The target is a CBS domain-containing protein.

Target sequence: MYKFLEDTAGSYMTRTITTVTRETTIRELGEMFDRDDFNTYPVVENDEVIGIVTKFDVLKCFAFTPNQMLPRYSDLMNRTVADVMTSEFIYVRPDTKLTRVLQLMVEHRIRSLPVTDGDNRLVGIIAREDIVRALAAAAKD

Starting minibinder: MSARASRAEARRLLDELEERYEGIDNPALRLLLALARGFLDDEDDAYYGPEVIEILREANEALEVYYRRLRERRRQ

Modelled complex:
Amino acid sequence: MYKFLEDTAGSYMTRTITTVTRETTIRELGEMFDRDDFNTYPVVENDEVIGIVTKFDVLKCFAFTPNQMLPRYSDLMNRTVADVMTSEFIYVRPDTKLTRVLQLMVEHRIRSLPVTDGDNRLVGIIAREDIVRALAAAAKD
Amino acid sequence: MSARASRAEARRLLDELEERYEGIDNPALRLLLALARGFLDDEDDAYYGPEVIEILREANEALEVYYRRLRERRRQ
């Protein structure tokens, strides 16, 4: 069955979304990664998605050259999402076909994508697990 | 260096860091190790192997310098 070819991000996205702000600290973000099974959080300001932050963005903070400044690791936990987030990010619309979503995920090595409306408001998140669910549903037919 | 070889090297570095600094109460170190372990355990993240190696190598050097200098500073 080719039902998957007609399915959209809006049909499979998660609408209950945990987000962060520019002021969220790395300590808080680490606690969220421990608590949640997410790899990515949208960064929201004034109801608009302004970026994303991933586990990898945080990991890259540890790529500092320590010979320049001693106790940098002791200060990392007080840095913020603003310091590490990606402001040029890939997003989709609710009517974006799942085949296009999958293509973007593969091409850009992305595990999840924010779904935004015409005003850049966050309306959902679509992840690889959602694609798998859609494929499984199509296979039953 | 291939992605497969990079993951093996990153895993060795991670194991060394965890053993060397066992028992040290440092939240930043704990976060680094948890993130690195997550990437190395997920086959979908094989792409990140070389970058994880570099980050772990730099972290190992930073920690060695930091604790060595901490001991030296106490002698003043």
């Amino acid at each position: 069955m080719y039902k998957f070819l007609e399915d959209t991000a809006g049909s499979y996205m998660t609408r209950t979304i945990t987000t962060v702000t520019r002021e969220t600290t790395i300590r808080e973000l680490g606690e969220m990664f421990d608590r949640d099974d997410f790899n990515t959080y949208p960064v929201v300001e004034n109801d608009e998605v302004i970026g994303i932050v991933t586990k990898f963005d945080v990991l890259k903070c540890f790529a500092f050259t320590p010979n320049q400044m001693l106790p940098r690791y002791s200060d990392l936990m007080n840095r913020t999402v603003a310091d590490v987030m990606t402001s040029e990010f890939i997003y989709v619309r609710p009517d974006t076909k799942l085949t296009r979503v999958l293509q973007l995920m593969v091409e850009h090595r992305i595990r999840s994508l924010p779904v935004t409306d015409g005003d850049n408001r966050l309306v959902g998140i679509i992840a690889r697990e959602d694609i798998v669910r859609a494929l499984a549903a199509a296979a039953k037919d | 260096m291939s992605a497969r070889a990079s993951r093996a090297e990153a895993r060795r570095l991670l194991d060394e860091l965890e053993e060397r600094y066992e028992g040290i109460d440092n939240p930043a170190l704990r976060l680094l190790l948890a993130l690195a372990r997550g990437f190395l355990d997920d086959e979908d993240d094989a792409y990140y192997g070389p970058e994880v190696i570099e980050i772990l190598r730099e972290a190992n050097e930073a920690l060695e310098v930091y604790y060595r200098r901490l001991r030296e500073r106490r002698r003043q």

All structures and binding changes here are computed predictions, and none has been confirmed by measurement.

## Trial 1

The A28V, R30K and R73A edits to the binder seem to hurt predicted binding. Binder A28 originally rests against target Y73 and M77, while neither arginine has a lasting contact. The variant cannot be placed reliably on the target, so the cause is unclear. The starting design remains the template, the best design so far.

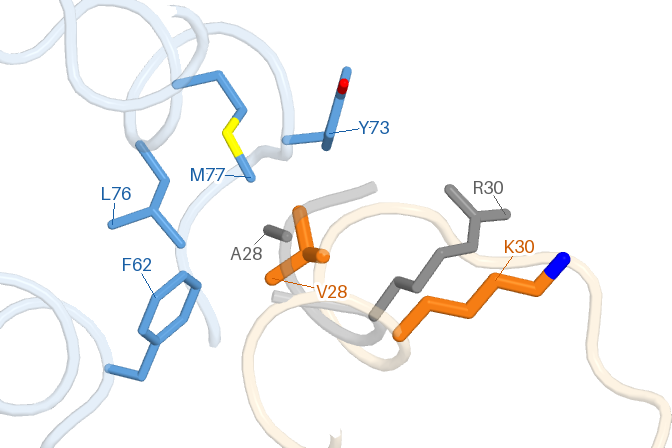
A28V and R30K near target F62, Y73 and M77, with old side chains gray, new ones orange and target residues blue. Throughout, dashed lines are the polar contacts of just the one model drawn; the discussion ignores those that don't recur across predictions.

## Trial 2

Predicted affinity following P27I, A36S and A62T turns out lower. In the template, P27 grazes target M77 and A36 grazes target L59. The variant's position is too uncertain to show what replaces these contacts.

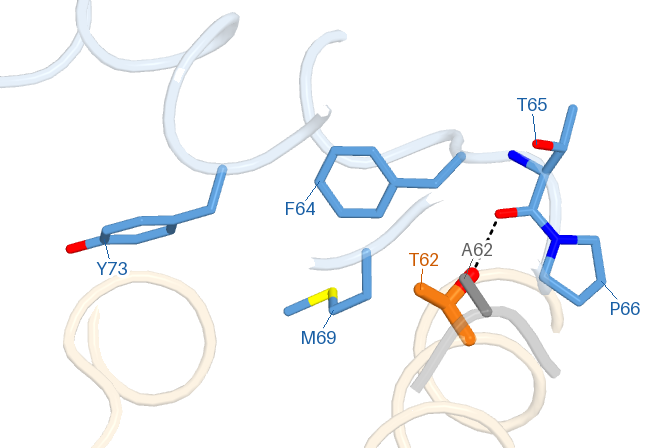
A62T with target F64, P66 and M69.

## Trial 3

The modelled grip of the L32A, D44Y and A62Q variant loosens. It gives up a leucine touching target F62 and an aspartate that forms a salt bridge with target R128. Either loss could matter, but no dependable bound structure emerges.

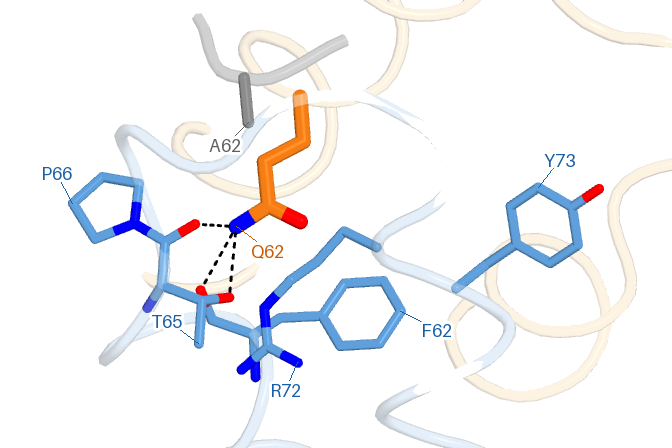
A62Q with target T65, P66 and Y73.

## Trial 4

Here L31M, A59G and L63K are examined, and they diminish predicted binding. Binder L31 normally meets target F62 and M77, while A59 and L63 skim target Y73. Glycine may destabilize the helix, though the new contacts are unresolved.

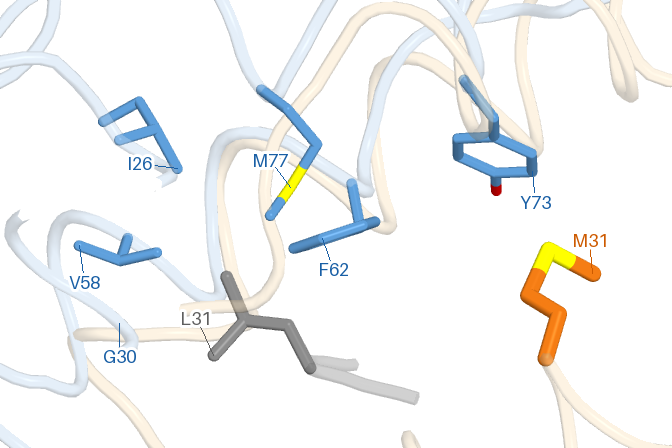
L31M laid onto the earlier pose, with target F62, Y73 and M77.

## Trial 5

In the computed complex, the L31Q, L32A and Y48S variant binds less favorably than the template. The original leucines cover target F62, and the tyrosine meets target F56. Smaller or more polar replacements plausibly suit these oily rings poorly, although their placement is uncertain.

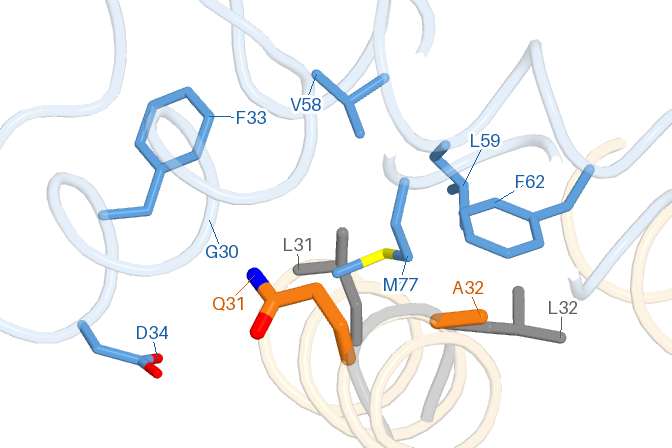
L31Q and L32A laid onto the earlier pose, with target L59, F62 and M77.

## Trial 6

The A28V, L29A and F39V edits seem to help predicted binding. Where A28 met target Y73 and M77, V28 nestles among F62, P71, Y73 and L76. Binder A29 brushes target L70, and V39 keeps target K55 and F56 but releases L59, which binder A36 now meets.

Valine at 28 may fill its hydrophobic pocket better, but A28V also appeared in the weaker trial 1 variant, so it cannot take sole credit. All three edits enter the template.

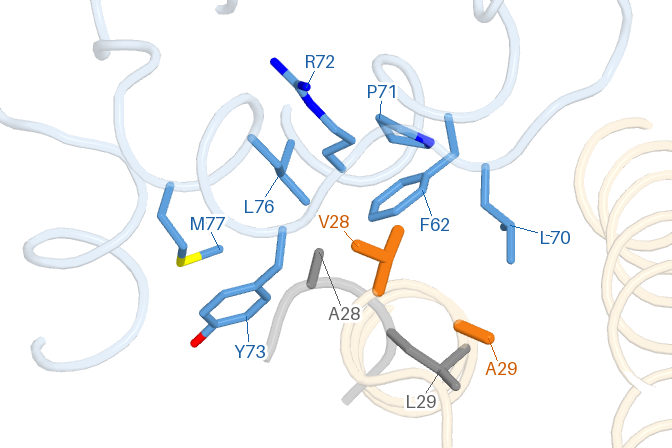
A28V and L29A with target F62, L70, P71, Y73 and L76.

## Trial 7

Computed affinity following V28A, L32F and I53V turns out about unchanged. Alanine barely reaches the pocket that V28 filled, while F32 extends beyond target F62 to L59 and F64. Binder position 53 has no steady contact either way. Loss and gain may cancel, and the template stays.

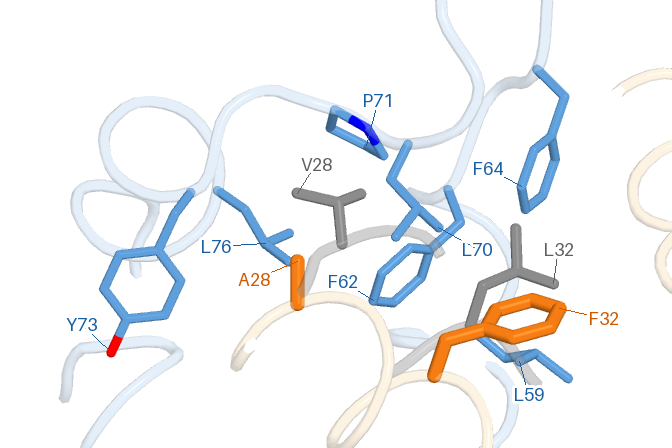
V28A and L32F with target L59, F62, F64 and Y73.

## Trial 8

The predicted grip of the A34K, G38D and Y48H variant tightens. Two previously unengaged binder positions form salt bridges, K34 with target D34 and D38 with target K55. Binder H48 lies against target F56, as the tyrosine did. Charge pairing is a likely explanation, though no edit is tested alone. All three are carried forward.

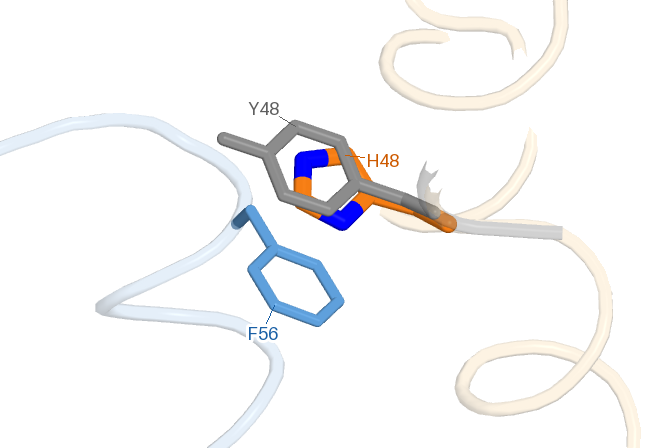
Y48H with target F56.

## Trial 9

Next come D42E, H48W and E58D, which diminish modelled binding. Binder E42 keeps the hydrogen bond to target N39 but loses the salt bridge to R111, suggesting that reach matters as well as charge. Binder W48 still meets target F56, and position 58 remains peripheral. The edits are dropped.

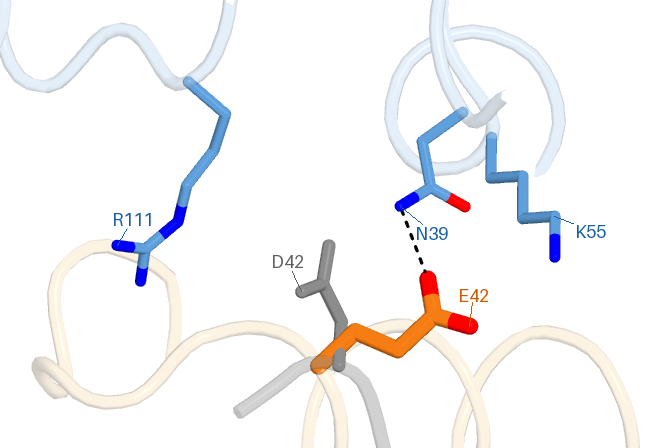
D42E with target N39, K55 and R111.

## Trial 10

In the modelled complex, the L35A, I55A and A62V variant binds far less favorably than the template. Both alanines retain target L59, but binder position 35 loses target K55 and V58, and position 55 loses target A63. Although V62 adds target M69, hollowing out the hydrophobic center probably costs more. Binder D44 also loses its bridge to target R128.

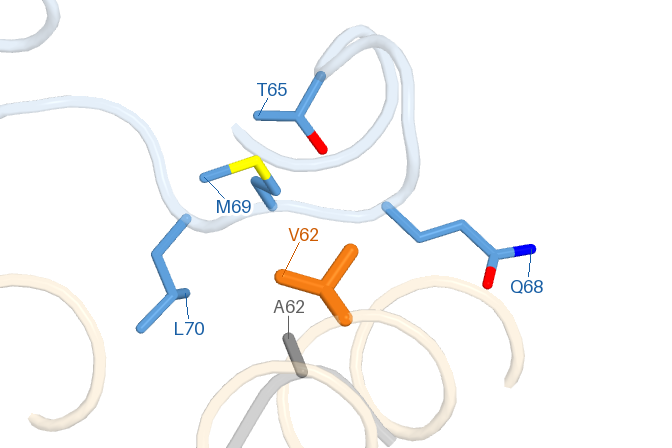
A62V with target M69 and L70.

## Trial 11

The V28I and R69F edits seem to hurt predicted binding. Binder I28 keeps valine's neighbors and also reaches target L76, while F69 loses the arginine's contact with target M69. That loss, or crowding by the larger isoleucine, could be responsible. Neither edit is kept.

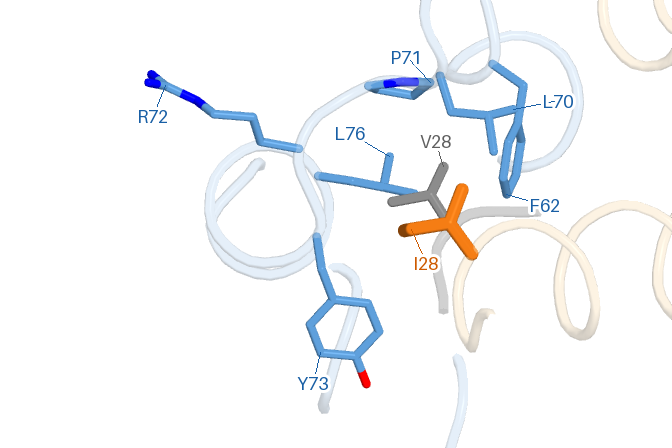
V28I with target F62, L70, P71, Y73 and L76.

## Trial 12

Expected affinity following L31I and L32I turns out much the same. Both isoleucines preserve contact with target F62, and I31 adds target Y73. This patch appears to tolerate a differently branched hydrophobic side chain of the same size. The template keeps its leucines.

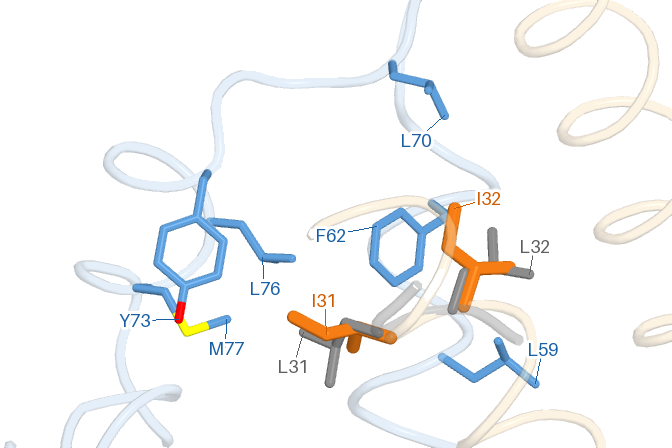
L31I and L32I with target F62, Y73 and M77.

## Trial 13

The computed grip of the Y47P and L63V variant tightens. Proline only grazes target R109, where tyrosine made fuller contact, and V63 trades a faint touch on target L70 for packing against M69. Binder Y21 and I24 also gather around target M69, while binder R69 leaves it. The gain may come from this rearrangement around a hydrophobic target loop. Both edits join the template.

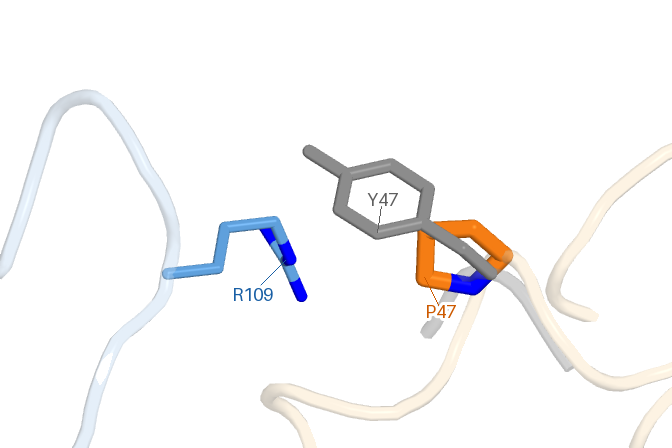
Y47P with target R109, the old binder laid onto the new pose.

## Trial 14

Here L32F, E58G and Y66A are examined, and predicted binding is diminished. Binder F32 adds target L59, but G58 retains little of the glutamate's contact with target F64. Although A66 still touches target M69, binder Y21 and Y67 stop packing against it. Thinner coverage of the loop may explain the decline.

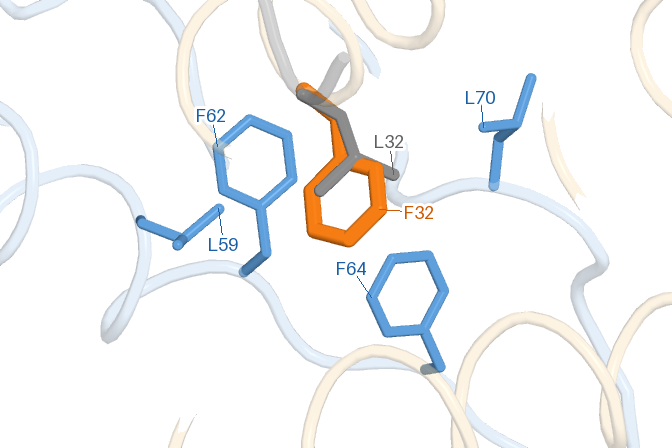
L32F with target L59, F62 and F64.

## Trial 15

In the predicted complex, the G23D and Y66A variant binds far less favorably than the template. Binder position 23 has no stable contact before or after. Position 66 loses target M69, as do binder Y21 and I24, and Y21 also leaves target L70. Either removing the ring or replacing a flexible loop glycine could unsettle this cluster.

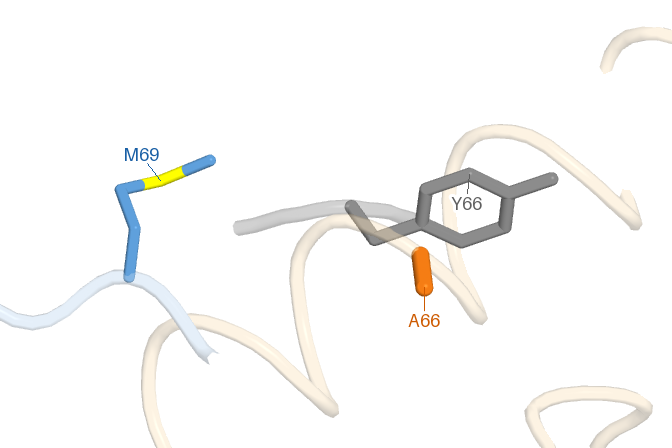
Y66A with target M69.

## Trial 16

The L32Y and K34L edits seem to hurt predicted binding badly. Binder Y32 adds target L59 to F62 and F64, but brings a polar hydroxyl to an oily patch. Binder L34 loses target F33 and scarcely reaches D34, whose charge it cannot complement. Both edits may contribute, and contacts with target P71 and M77 are lost elsewhere.

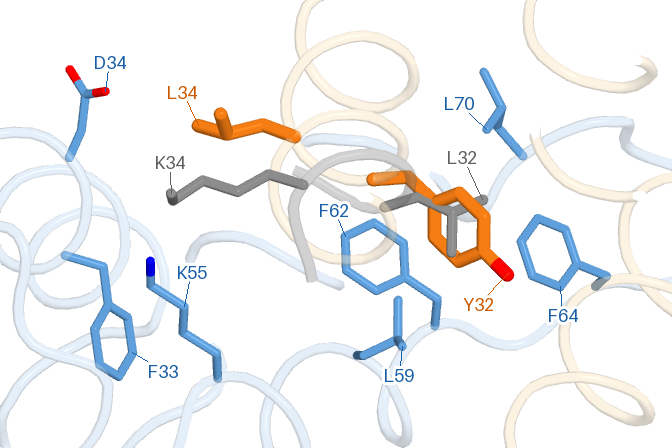
L32Y and K34L with target F33, D34, L59, F62 and F64.

## Trial 17

Modelled affinity following N26D, Y66A and R69A turns out far lower. Binder D26 still meets target L70 and A66 still meets target M69. However, A69 loses the arginine's hydrogen bonds to target N67 and the backbone of P66. Losing these anchors may matter, as may the missing ring or the new charge beside a leucine.

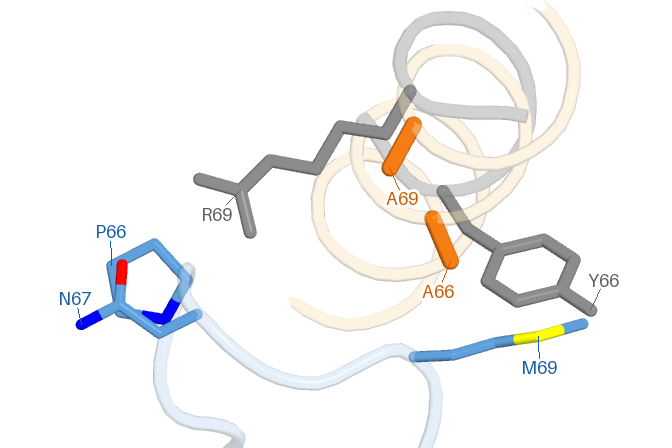
R69A and Y66A with target P66, N67 and M69.

## What this target wants

The best design overall comes from trial 13 and is predicted to bind far better than the start. It carries A28V, L29A, A34K, G38D, F39V, Y47P, Y48H and L63V.

Final sequence: MSARASRAEARRLLDELEERYEGIDNPVARLLLKLARDVLDDEDDAPHGPEVIEILREANEAVEVYYRRLRERRRQ

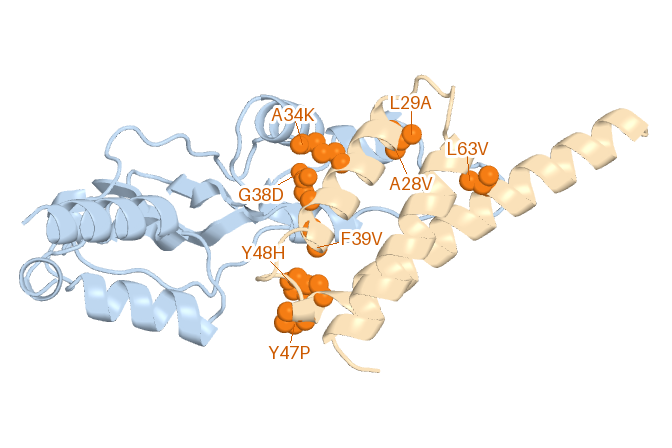
The final complex, with the target pale blue, the binder pale orange and side chains that differ from the start as orange spheres.

The predictions favor a core of medium-sized hydrophobic side chains, with binder V28, L31, L32, L35 and I55 covering the target surface around L59, F62 and Y73. Beside it, binder V39 and H48 meet target F56. The target's M69 loop appears to want both enclosure, from binder Y21, I24, V63 and Y66, and hydrogen bonds, from binder R69.

They also favor matching charges: binder aspartates 38, 42 and 44 pair with target K55, R111 and R128, and binder K34 lies against target D34.

Because the edits came in groups, the warnings are inferences. The predictions argue against trimming binder L32, L35, I55, Y66 or R69 to alanine, adding polar groups at 31 or 32, lengthening D42, or swapping K34 for leucine.